Researcher: The target is aspartate carbamoyltransferase from Sphingomonas sp. 28-62-11, possibly just one domain of it: MGFDLDRTLHTFAPKRDGGVLTVTSRDGDARQVESVRGHLEYQAKAFSGGDWANPVQIHGADMPGLAELMAARGKLTVTYRPIARGGKITFVTANTKINAALHQWFEAQNSDHGKHAGH

The starting binder is a nanobody, numbered sequentially rather than by an antibody scheme: EVQLVESGGGLVQPGGSLRLSCAASGRTFSTRAMGWFRQAPGKGRELVASINWNGGNTYYPDSVEGRFTISRDNAKRMVYLQMNSLRAEDTAVYYCAAPAGRYSFFGFQYWGQGTQVTVSS

This is the structural model for those sequences.
């Protein structure tokens, strides 16, 4: 069934020229860690190719920052790396409009997931 | 946290119809997209319908387009799947699912226990 987001810690950290998303297992369970890594790797590959269709199919097209991110082909680098108990996705762009859109999207994700930190 | 309970599954002849229901608990139901998935024996889960928070946007894969309709009643905290023109290949356990939040890119994170649909003569 994939991983249980309630059993994770995750951050969407904006950076000067991009941003970093990390997700780690709170309890270190090996199956949960592998599921987190699989999801992050898949999403990073999709975003790297300019493919944001999955969030659009789920939520519709009205996500903050999404229009610029979908149009960012070639100007946004997205990479996945495993880390202890989880993984991270690094976003890099020199384009100030795309960076601002990424930060808007990060803020929407942070606001949406803030309640998970309270458990 | 969201709890989801599906109902309405059963045995039906090819060409028949069923209406599945999903009762959701949680204060944020009216701000969440919802989806229906199915899993046939020996296969992975397949999205068969999704609907955004207000019902203004729906999605169906080609395999069910024109036969299945997702709808929601936010006041009653219900999601429905109307399945028409059922075929043997629609036989599966059907799951209602919800994402973690309104904008979450983590996909569907909360799942019901499922309801069996069997299409057989």
């Amino acid at each position: 069934m994939g991983f249980d987001l309630d059993r994770t810690l995750h951050t969407f950290a904006p950076k000067r020229d991009g941003g970093v998303l990390t997700v780690t297992s709170r309890d270190g369970d090996a199956r949960q860690v592998e599921s987190v890594r699989g999801h992050l790797e898949y999403q990073a590959k999709a975003f790297s190719g300019g493919d944001w269709a999955n969030p659009v199919q789920i939520h519709g097209a009205d996500m903050p920052g999404l229009a610029e991110l979908m149009a960012a082909r070639g100007k946004l680098t997205v990479t996945y790396r495993p880390i202890a108990r989880g993984g991270k996705i690094t976003f890099v762009t020199a384009n100030t409009k795309i960076n601002a859109a990424l930060h808007q999207w990060f803020e929407a994700q942070n606001s949406d997931h803030g309640k998970h930190a309270g458990h | 946290e969201v709890q989801l309970v599906e109902s309405g599954g059963g045995l039906v002849q090819p060409g028949g119809s069923l209406r599945l229901s999903c009762a959701a608990s949680g204060r944020t139901f009216s701000t969440r997209a919802m989806g229906w998935f199915r899993q046939a024996p020996g296969k992975g889960r397949e999205l068969v319908a999704s609907i955004n928070w207000n019902g203004g946007n729906t999605y169906y894969p080609d395999s069910v387009e024109g036969r299945f309709t997702i709808s929601r009643d936010n006041a009653k905290r219900m999601v429905y799947l109307q399945m028409n023109s059922l075929r043997a290949e629609d036989t599966a356990v059907y799951y209602c699912a919800a994402p973690a939040g309104r904008y979450s890119f983590f996909g569907f994170q909360y799942w019901g226990q499922g309801t069996q649909v069997t299409v057989s003569s």

How does it sit?

Modeller: Mostly through CDR3. Its Phe105 and Phe106 lie against a largely hydrophobic target surface that includes Phe3, Leu5, Phe12 and Leu21, while the backbone of binder residues 102 to 104 hydrogen-bonds to target His59, Gln109 and Asp112. CDR1 and CDR2 meet the target's stretch from Gln57 to Gly60. Every structure and effect here comes from a prediction of the interface, with nothing measured. Each step is compared with the reference, the best design so far.

Researcher: Take threonine in place of the binder's Ala100 and phenylalanine in place of Tyr103. Ala100 grazes target Leu5; Tyr103 rests on target Met63, Pro64 and Ala108.

Modeller: Predicted affinity decreases. Thr100 settles against Leu5 and Phe103 keeps the tyrosine's contacts, but binder Phe105 loses target Phe12. The loop may shift, through either substitution.

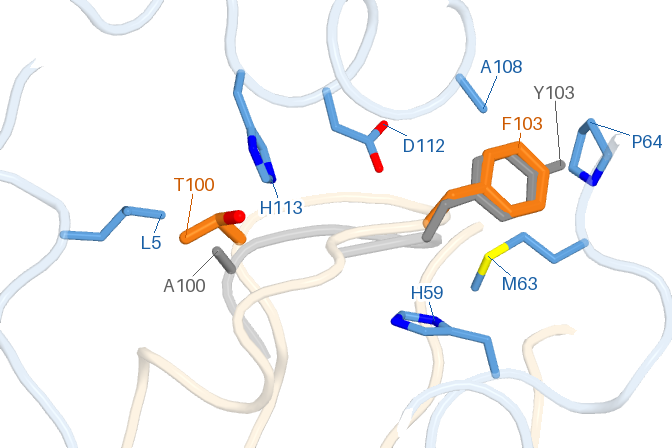
Phe103 and Thr100 near target Leu5, Met63 and Pro64, with old side chains gray, new ones orange and target residues blue. Dashes in these pictures mark polar contacts in a single prediction; the text goes by what most predictions agree on, which may be fewer bonds.

Researcher: What about lysine in place of Arg32, arginine in place of Tyr103 and tyrosine in place of Phe106? Arg32 skims target Lys115, Tyr103 lies by target Met63, and Phe106 nestles among target Phe3, Leu5, His10, Phe12 and Val23.

Modeller: The predicted effect is strongly negative, and no reliable pose emerges. Adding charge or a hydroxyl at mostly nonpolar contacts could be costly, though the substitutions cannot be separated.

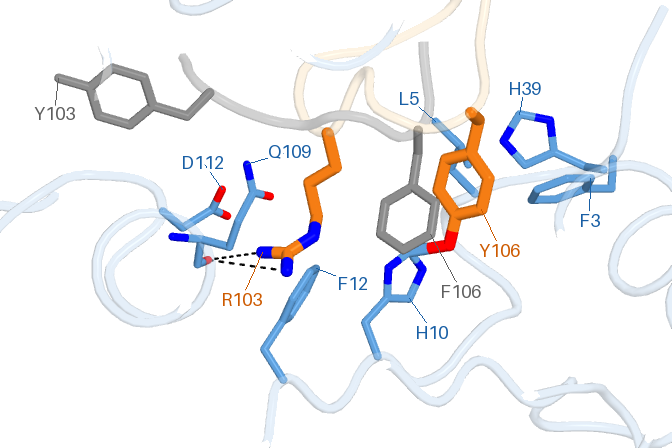
Tyr106 and Arg103 with target Phe3, Leu5, His10 and Asp112.

Researcher: Next, serine in place of Ala100, tryptophan in place of Tyr103 and proline in place of Gly107. Tyr103 covers target Met63 and Pro64; Gly107 only brushes target Ile58, as Ala100 does Leu5.

Modeller: Predicted affinity rises, and this becomes the reference. Trp103 extends its contacts to target His59 and Asp62, Pro107 meets target Gly2, Phe3 and His39, and Ser100 stays peripheral. The broader ring and a stiffer loop plausibly help, in unknown shares.

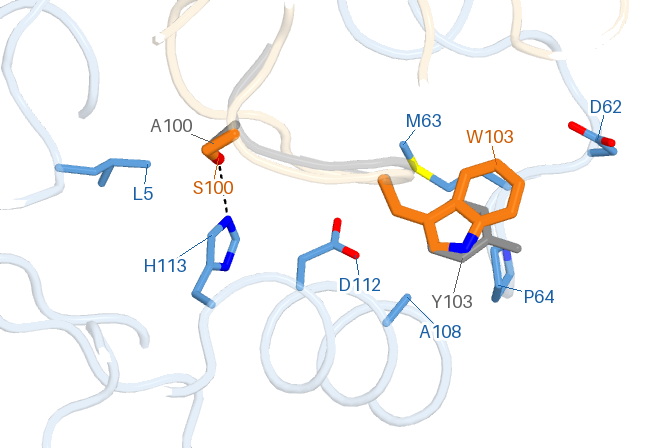
Trp103 and Ser100 with target Leu5, Asp62, Met63 and Pro64.

Researcher: The backbone of binder Ser104 hydrogen-bonds to target His59 and Asp112. What does tyrosine do in its place?

Modeller: The design is far less likely to bind, by the model, and has no dependable placement. A large ring probably cannot fit where the loop runs so close to the target.

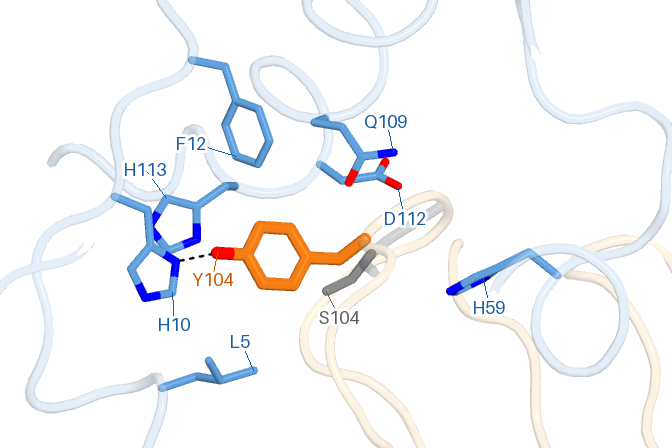
Tyr104 with target His59, Gln109 and Asp112.

Researcher: And threonine in place of that same Ser104?

Modeller: The modelled interface deteriorates. The backbone bonds survive, but binder Trp103 loses its packing against target His59. Even an extra methyl group seems to nudge the loop.

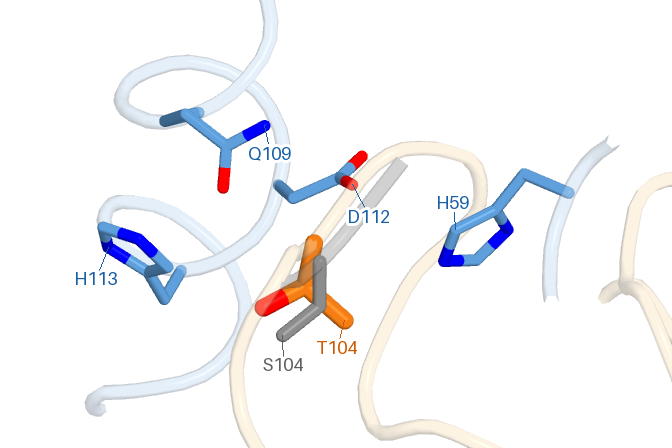
Thr104 beside target His59 and Asp112.

Researcher: In CDR2, consider glycine in place of Asn57, which touches target Gly60, and isoleucine in place of Tyr59, which leans on target Gln57.

Modeller: Predicted affinity falls. Ile59 still reaches Gln57, but Gly57 makes no lasting contact, and binder Phe105 loses a backbone hydrogen bond to target His39. Trimming these side chains may loosen this flank.

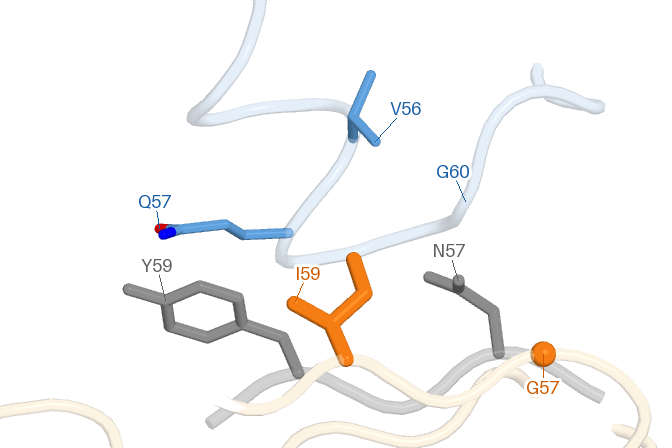
Ile59 and Gly57 near target Val56, Gln57 and Gly60.

Researcher: Now lysine in place of Arg102 and threonine in place of Phe105. Arg102's backbone bonds to target His59 and Asp112; Phe105 contacts target Phe12, Leu21, Gln43, Phe47 and Trp105.

Modeller: Predicted affinity increases sharply, and both substitutions enter the reference. Thr105 gives up those aromatic contacts, lies against target Pro55 and Met63, and hydrogen-bonds to target Gln109. Lys102 merely brushes His59, which gains a backbone bond from binder Trp103. A small polar residue may seat the loop better, but neither substitution is isolated.

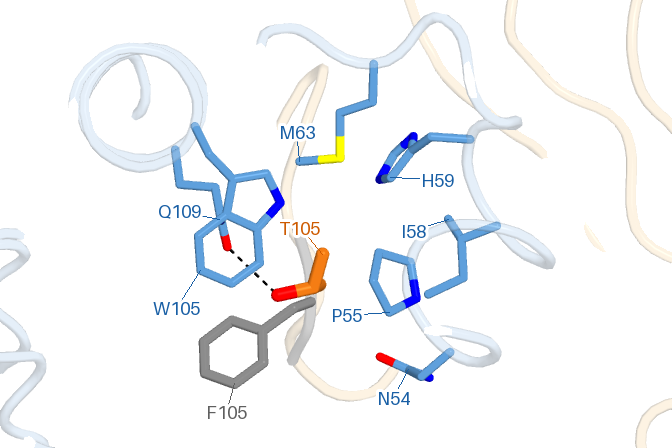
Thr105 with target Pro55, Met63, Trp105 and Gln109.

Researcher: How about valine in place of Ala33, which touches target Ile58, and leucine in place of Trp103, which spans target His59, Met63, Pro64 and Ala108?

Modeller: Predicted affinity falls steeply, and the pose becomes uncertain. Leucine probably covers too little of that patch, although valine could also be responsible.

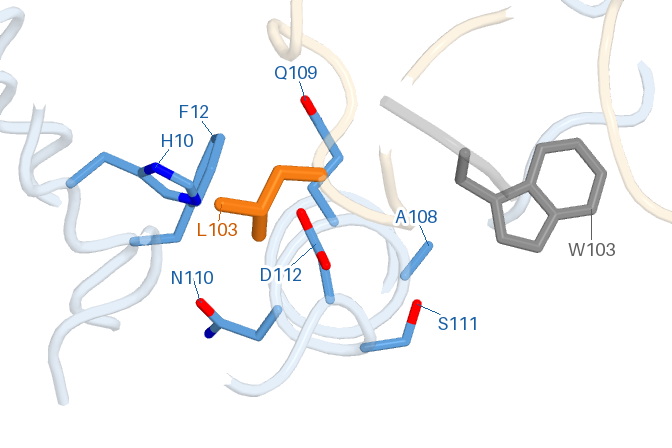
Leu103, overlaid on the reference pose, near target Ala108, Gln109 and Asp112.

Researcher: Suppose we have lysine in place of Asn57, glutamine in place of Lys102 and leucine in place of Ser104. Asn57 meets target Gly60; Lys102 skims target His59, to which Ser104's backbone bonds.

Modeller: The predicted effect is heavily negative, with no convincing complex. Crowding at 104 would fit the earlier steps, though the other substitutions may contribute.

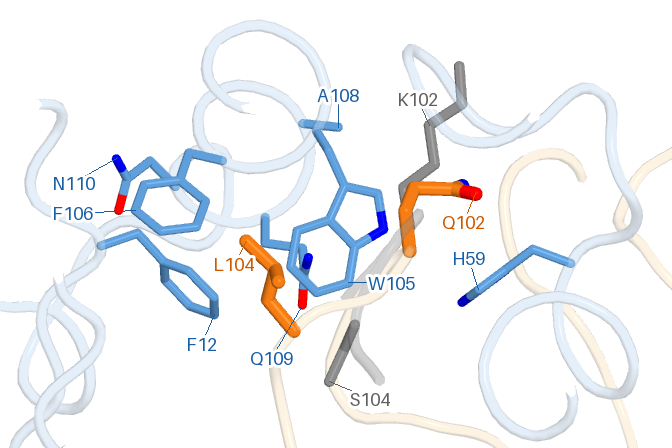
Leu104 and Gln102, overlaid on the reference pose, with target His59, Trp105 and Gln109.

Researcher: What of arginine in place of the binder's Asn54, which has no persistent target contact?

Modeller: Predicted affinity is essentially unchanged, and the reference keeps asparagine. Arginine finds no steady partner either, presumably because this position lies outside the interface.

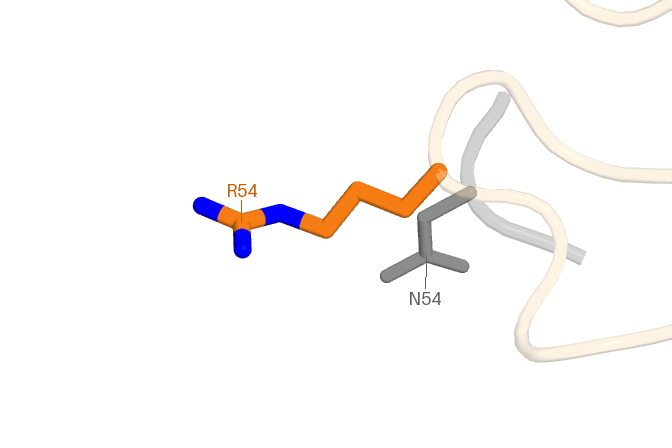
Arg54, with no target residue near enough to draw.

Researcher: And asparagine in place of Ser104, with its backbone bond to target His59?

Modeller: The modelled interface deteriorates severely, leaving no trustworthy pose. Polarity alone is apparently not enough here; serine's size and shape seem to matter.

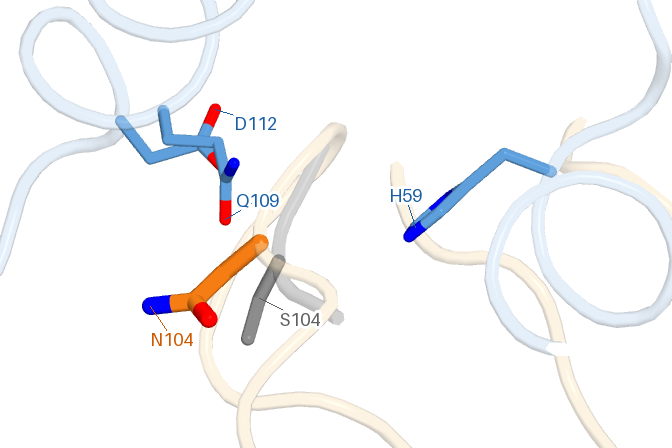
Asn104 with target His59, Gln109 and Asp112.

Researcher: Consider arginine in place of Tyr59, alanine in place of Ser104 and tyrosine in place of Phe106. The old residues meet target Gln57, His59 and the pocket around Phe12, respectively.

Modeller: This design is much less likely to bind, by the model, which cannot place it with confidence. Alanine cannot be too bulky, so the cost may lie in losing serine's hydroxyl, burying tyrosine's, or adding charge at 59.

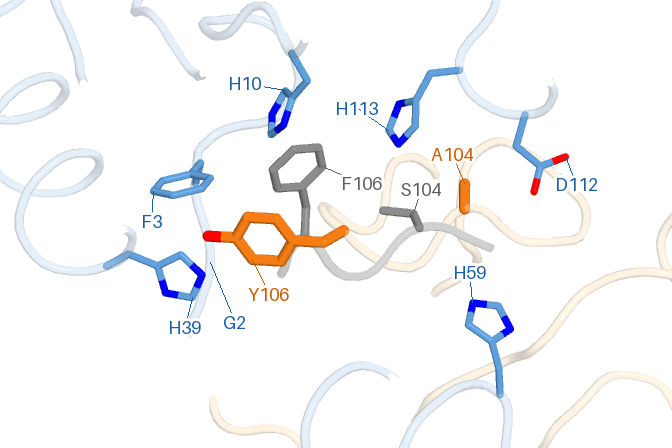
Tyr106 and Ala104 with target Phe3, His10, His39 and His59.

Researcher: Binder Asn52 sits against target His59. What happens with aspartate in its place?

Modeller: Predicted affinity drops greatly, and no pose is well supported. Aspartate has nearly the same shape, so the likely trouble is its charge or the loss of the amide's hydrogen-bond donor.

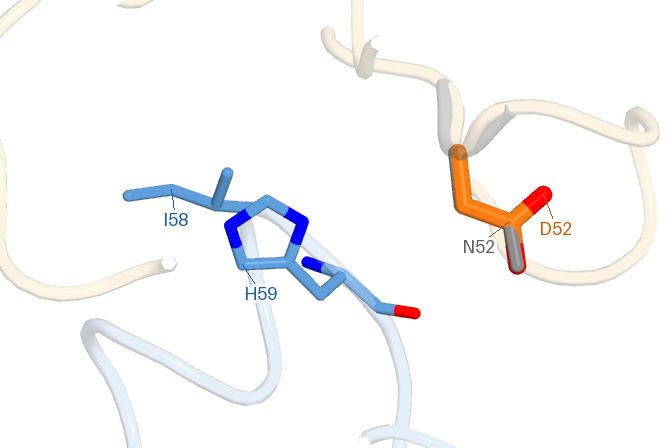
Asp52, overlaid on the reference pose, beside target Ile58 and His59.

Researcher: Then threonine in place of Asn52, by target His59, with glutamine in place of Tyr59, by target Gln57?

Modeller: The predicted effect is markedly negative, without a settled pose. Threonine also lacks the amide, which fits a need for asparagine, but losing the ring at 59 may matter too.

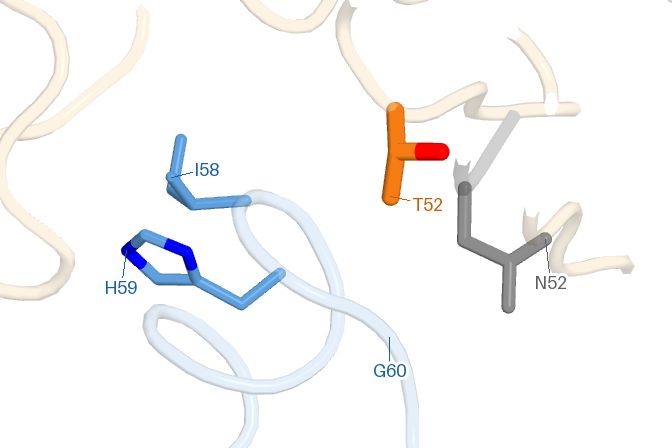
Thr52 near target Ile58, His59 and Gly60.

Researcher: What about phenylalanine in place of Trp103, over target His59, Met63, Pro64 and Ala108?

Modeller: Predicted affinity decreases drastically, and the placement is unreliable. This substitution stands alone, so tryptophan itself matters in this design, probably for its larger surface or its ring NH.

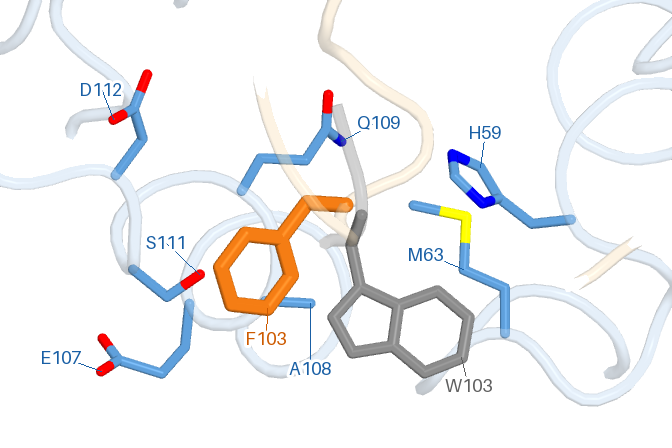
Phe103, overlaid on the reference pose, with target His59, Met63 and Ala108.

Researcher: Take isoleucine in place of Thr31, proline in place of Ala33 and phenylalanine in place of Tyr59. Thr31 has no stable contact, Ala33 touches target Ile58, and Tyr59 touches target Gln57.

Modeller: The modelled interface improves, and the reference takes all three. Pro33 meets both Ile58 and His59, Phe59 stays on Gln57, and Ile31 remains free. Binder Thr105 trades target Pro55 for packing against target Trp105 and Gln109, while binder Trp103 loses its backbone bond to His59. Proline may firm up CDR1, but the credit cannot be divided.

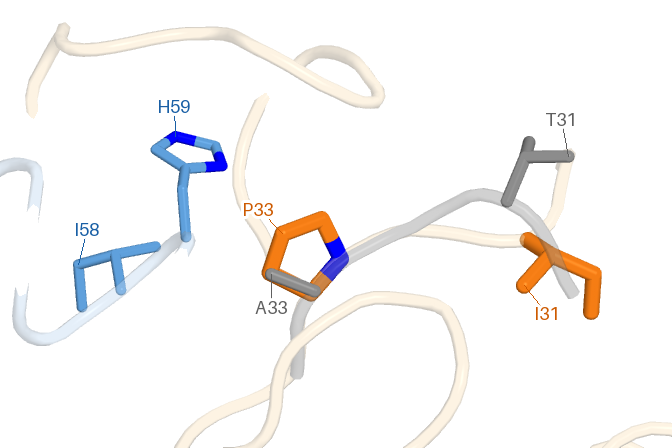
Pro33 and Ile31 with target Ile58 and His59.

Researcher: Next, arginine in place of Gly101, tyrosine in place of Lys102 and histidine in place of Ser104. Gly101 grazes target Asp112; in this reference, the other two make backbone bonds to target His59 and Asp112.

Modeller: Predicted affinity falls a long way, and no credible pose remains. So much bulk probably keeps the loop's backbone from its partners.

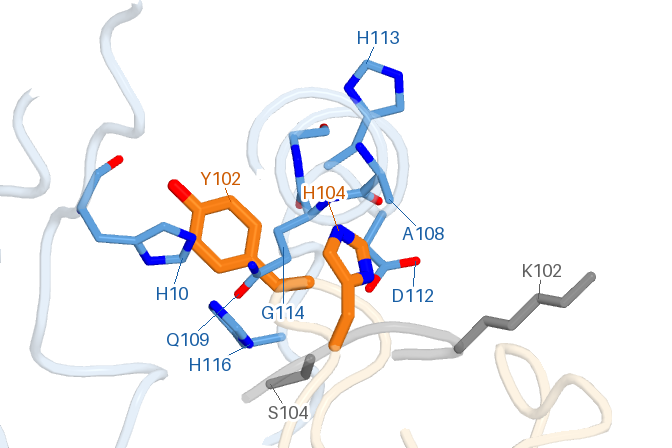
Tyr102 and His104, overlaid on the reference pose, near target Gln109, Asp112 and His113.

Researcher: And tyrosine in place of Thr105, which hydrogen-bonds to target Gln109, with methionine in place of Phe106, in the pocket around target Phe12?

Modeller: The design is far less likely to bind, by the model, and its position is unresolved. Tyrosine may disrupt threonine's polar contact, and flexible methionine may fill the pocket less well than a flat ring.

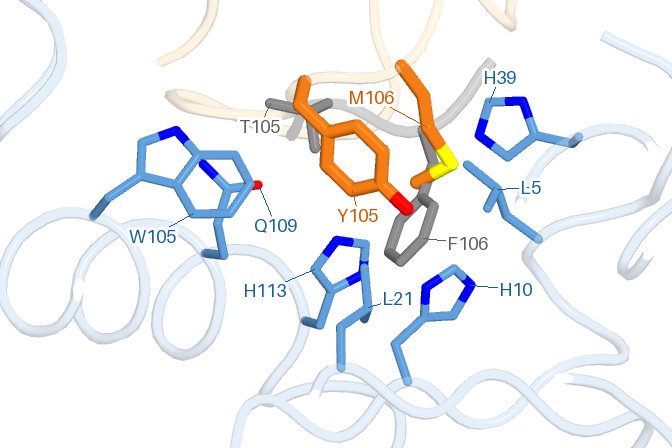
Tyr105 and Met106 with target Leu5, Leu21, Trp105 and Gln109.

Researcher: What about leucine in place of Pro99, which by now has no consistent target contact?

Modeller: The predicted effect is positive, and leucine joins the reference. It only brushes target Ile58 and His59. Meanwhile binder Pro33 loses His59, Lys102 loses its backbone bond to that residue, and Ser50 loses its bond to target Gln57. The contacts do not explain the gain.

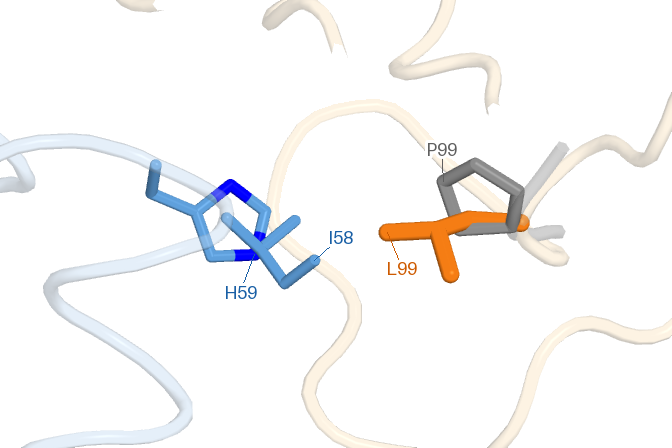
Leu99 beside target Ile58 and His59.

Researcher: Which design is best overall?

Modeller: That last one, with a confidently modelled interface and far higher predicted affinity than the start. It carries Ile31, Pro33, Phe59, Leu99, Ser100, Lys102, Trp103, Thr105 and Pro107: EVQLVESGGGLVQPGGSLRLSCAASGRTFSIRPMGWFRQAPGKGRELVASINWNGGNTFYPDSVEGRFTISRDNAKRMVYLQMNSLRAEDTAVYYCAALSGKWSTFPFQYWGQGTQVTVSS

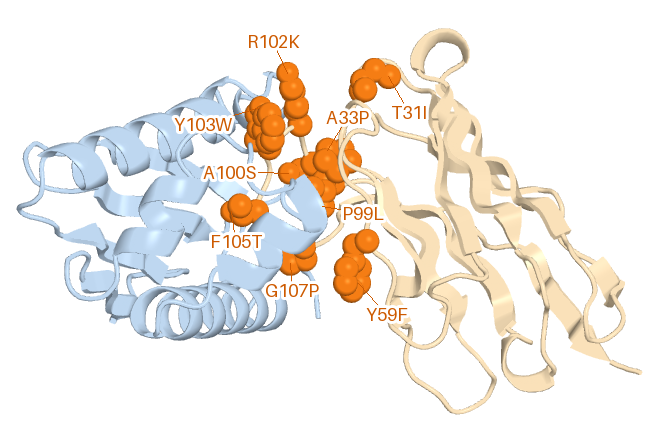
The final complex, target pale blue and binder pale orange, with side chains that differ from the start as orange spheres.

Researcher: So what does this target want from a binder?

Modeller: The predictions favor a CDR3 whose backbone lies close against target His59 and Asp112, with serine at 104 and a broad tryptophan at 103 covering target Met63, Pro64 and Ala108. Those two choices are supported by single substitutions, as are leucine at 99 and asparagine at 52, whose amide hydrogen-bonds to the backbone of target His59.

With evidence only from combined substitutions, they also favor a small, polar threonine at 105 facing target Gln109, phenylalanine at 106 in the hydrophobic pocket, and proline at 107 by target Phe3 and His39. On the other flank, the best design has Pro33 against target Ile58, and Asn57 and an aromatic ring at 59 by target Gln57.

They argue against bulk at 104, a smaller ring at 103 and negative charge at 52, and, less directly, against replacing Phe106.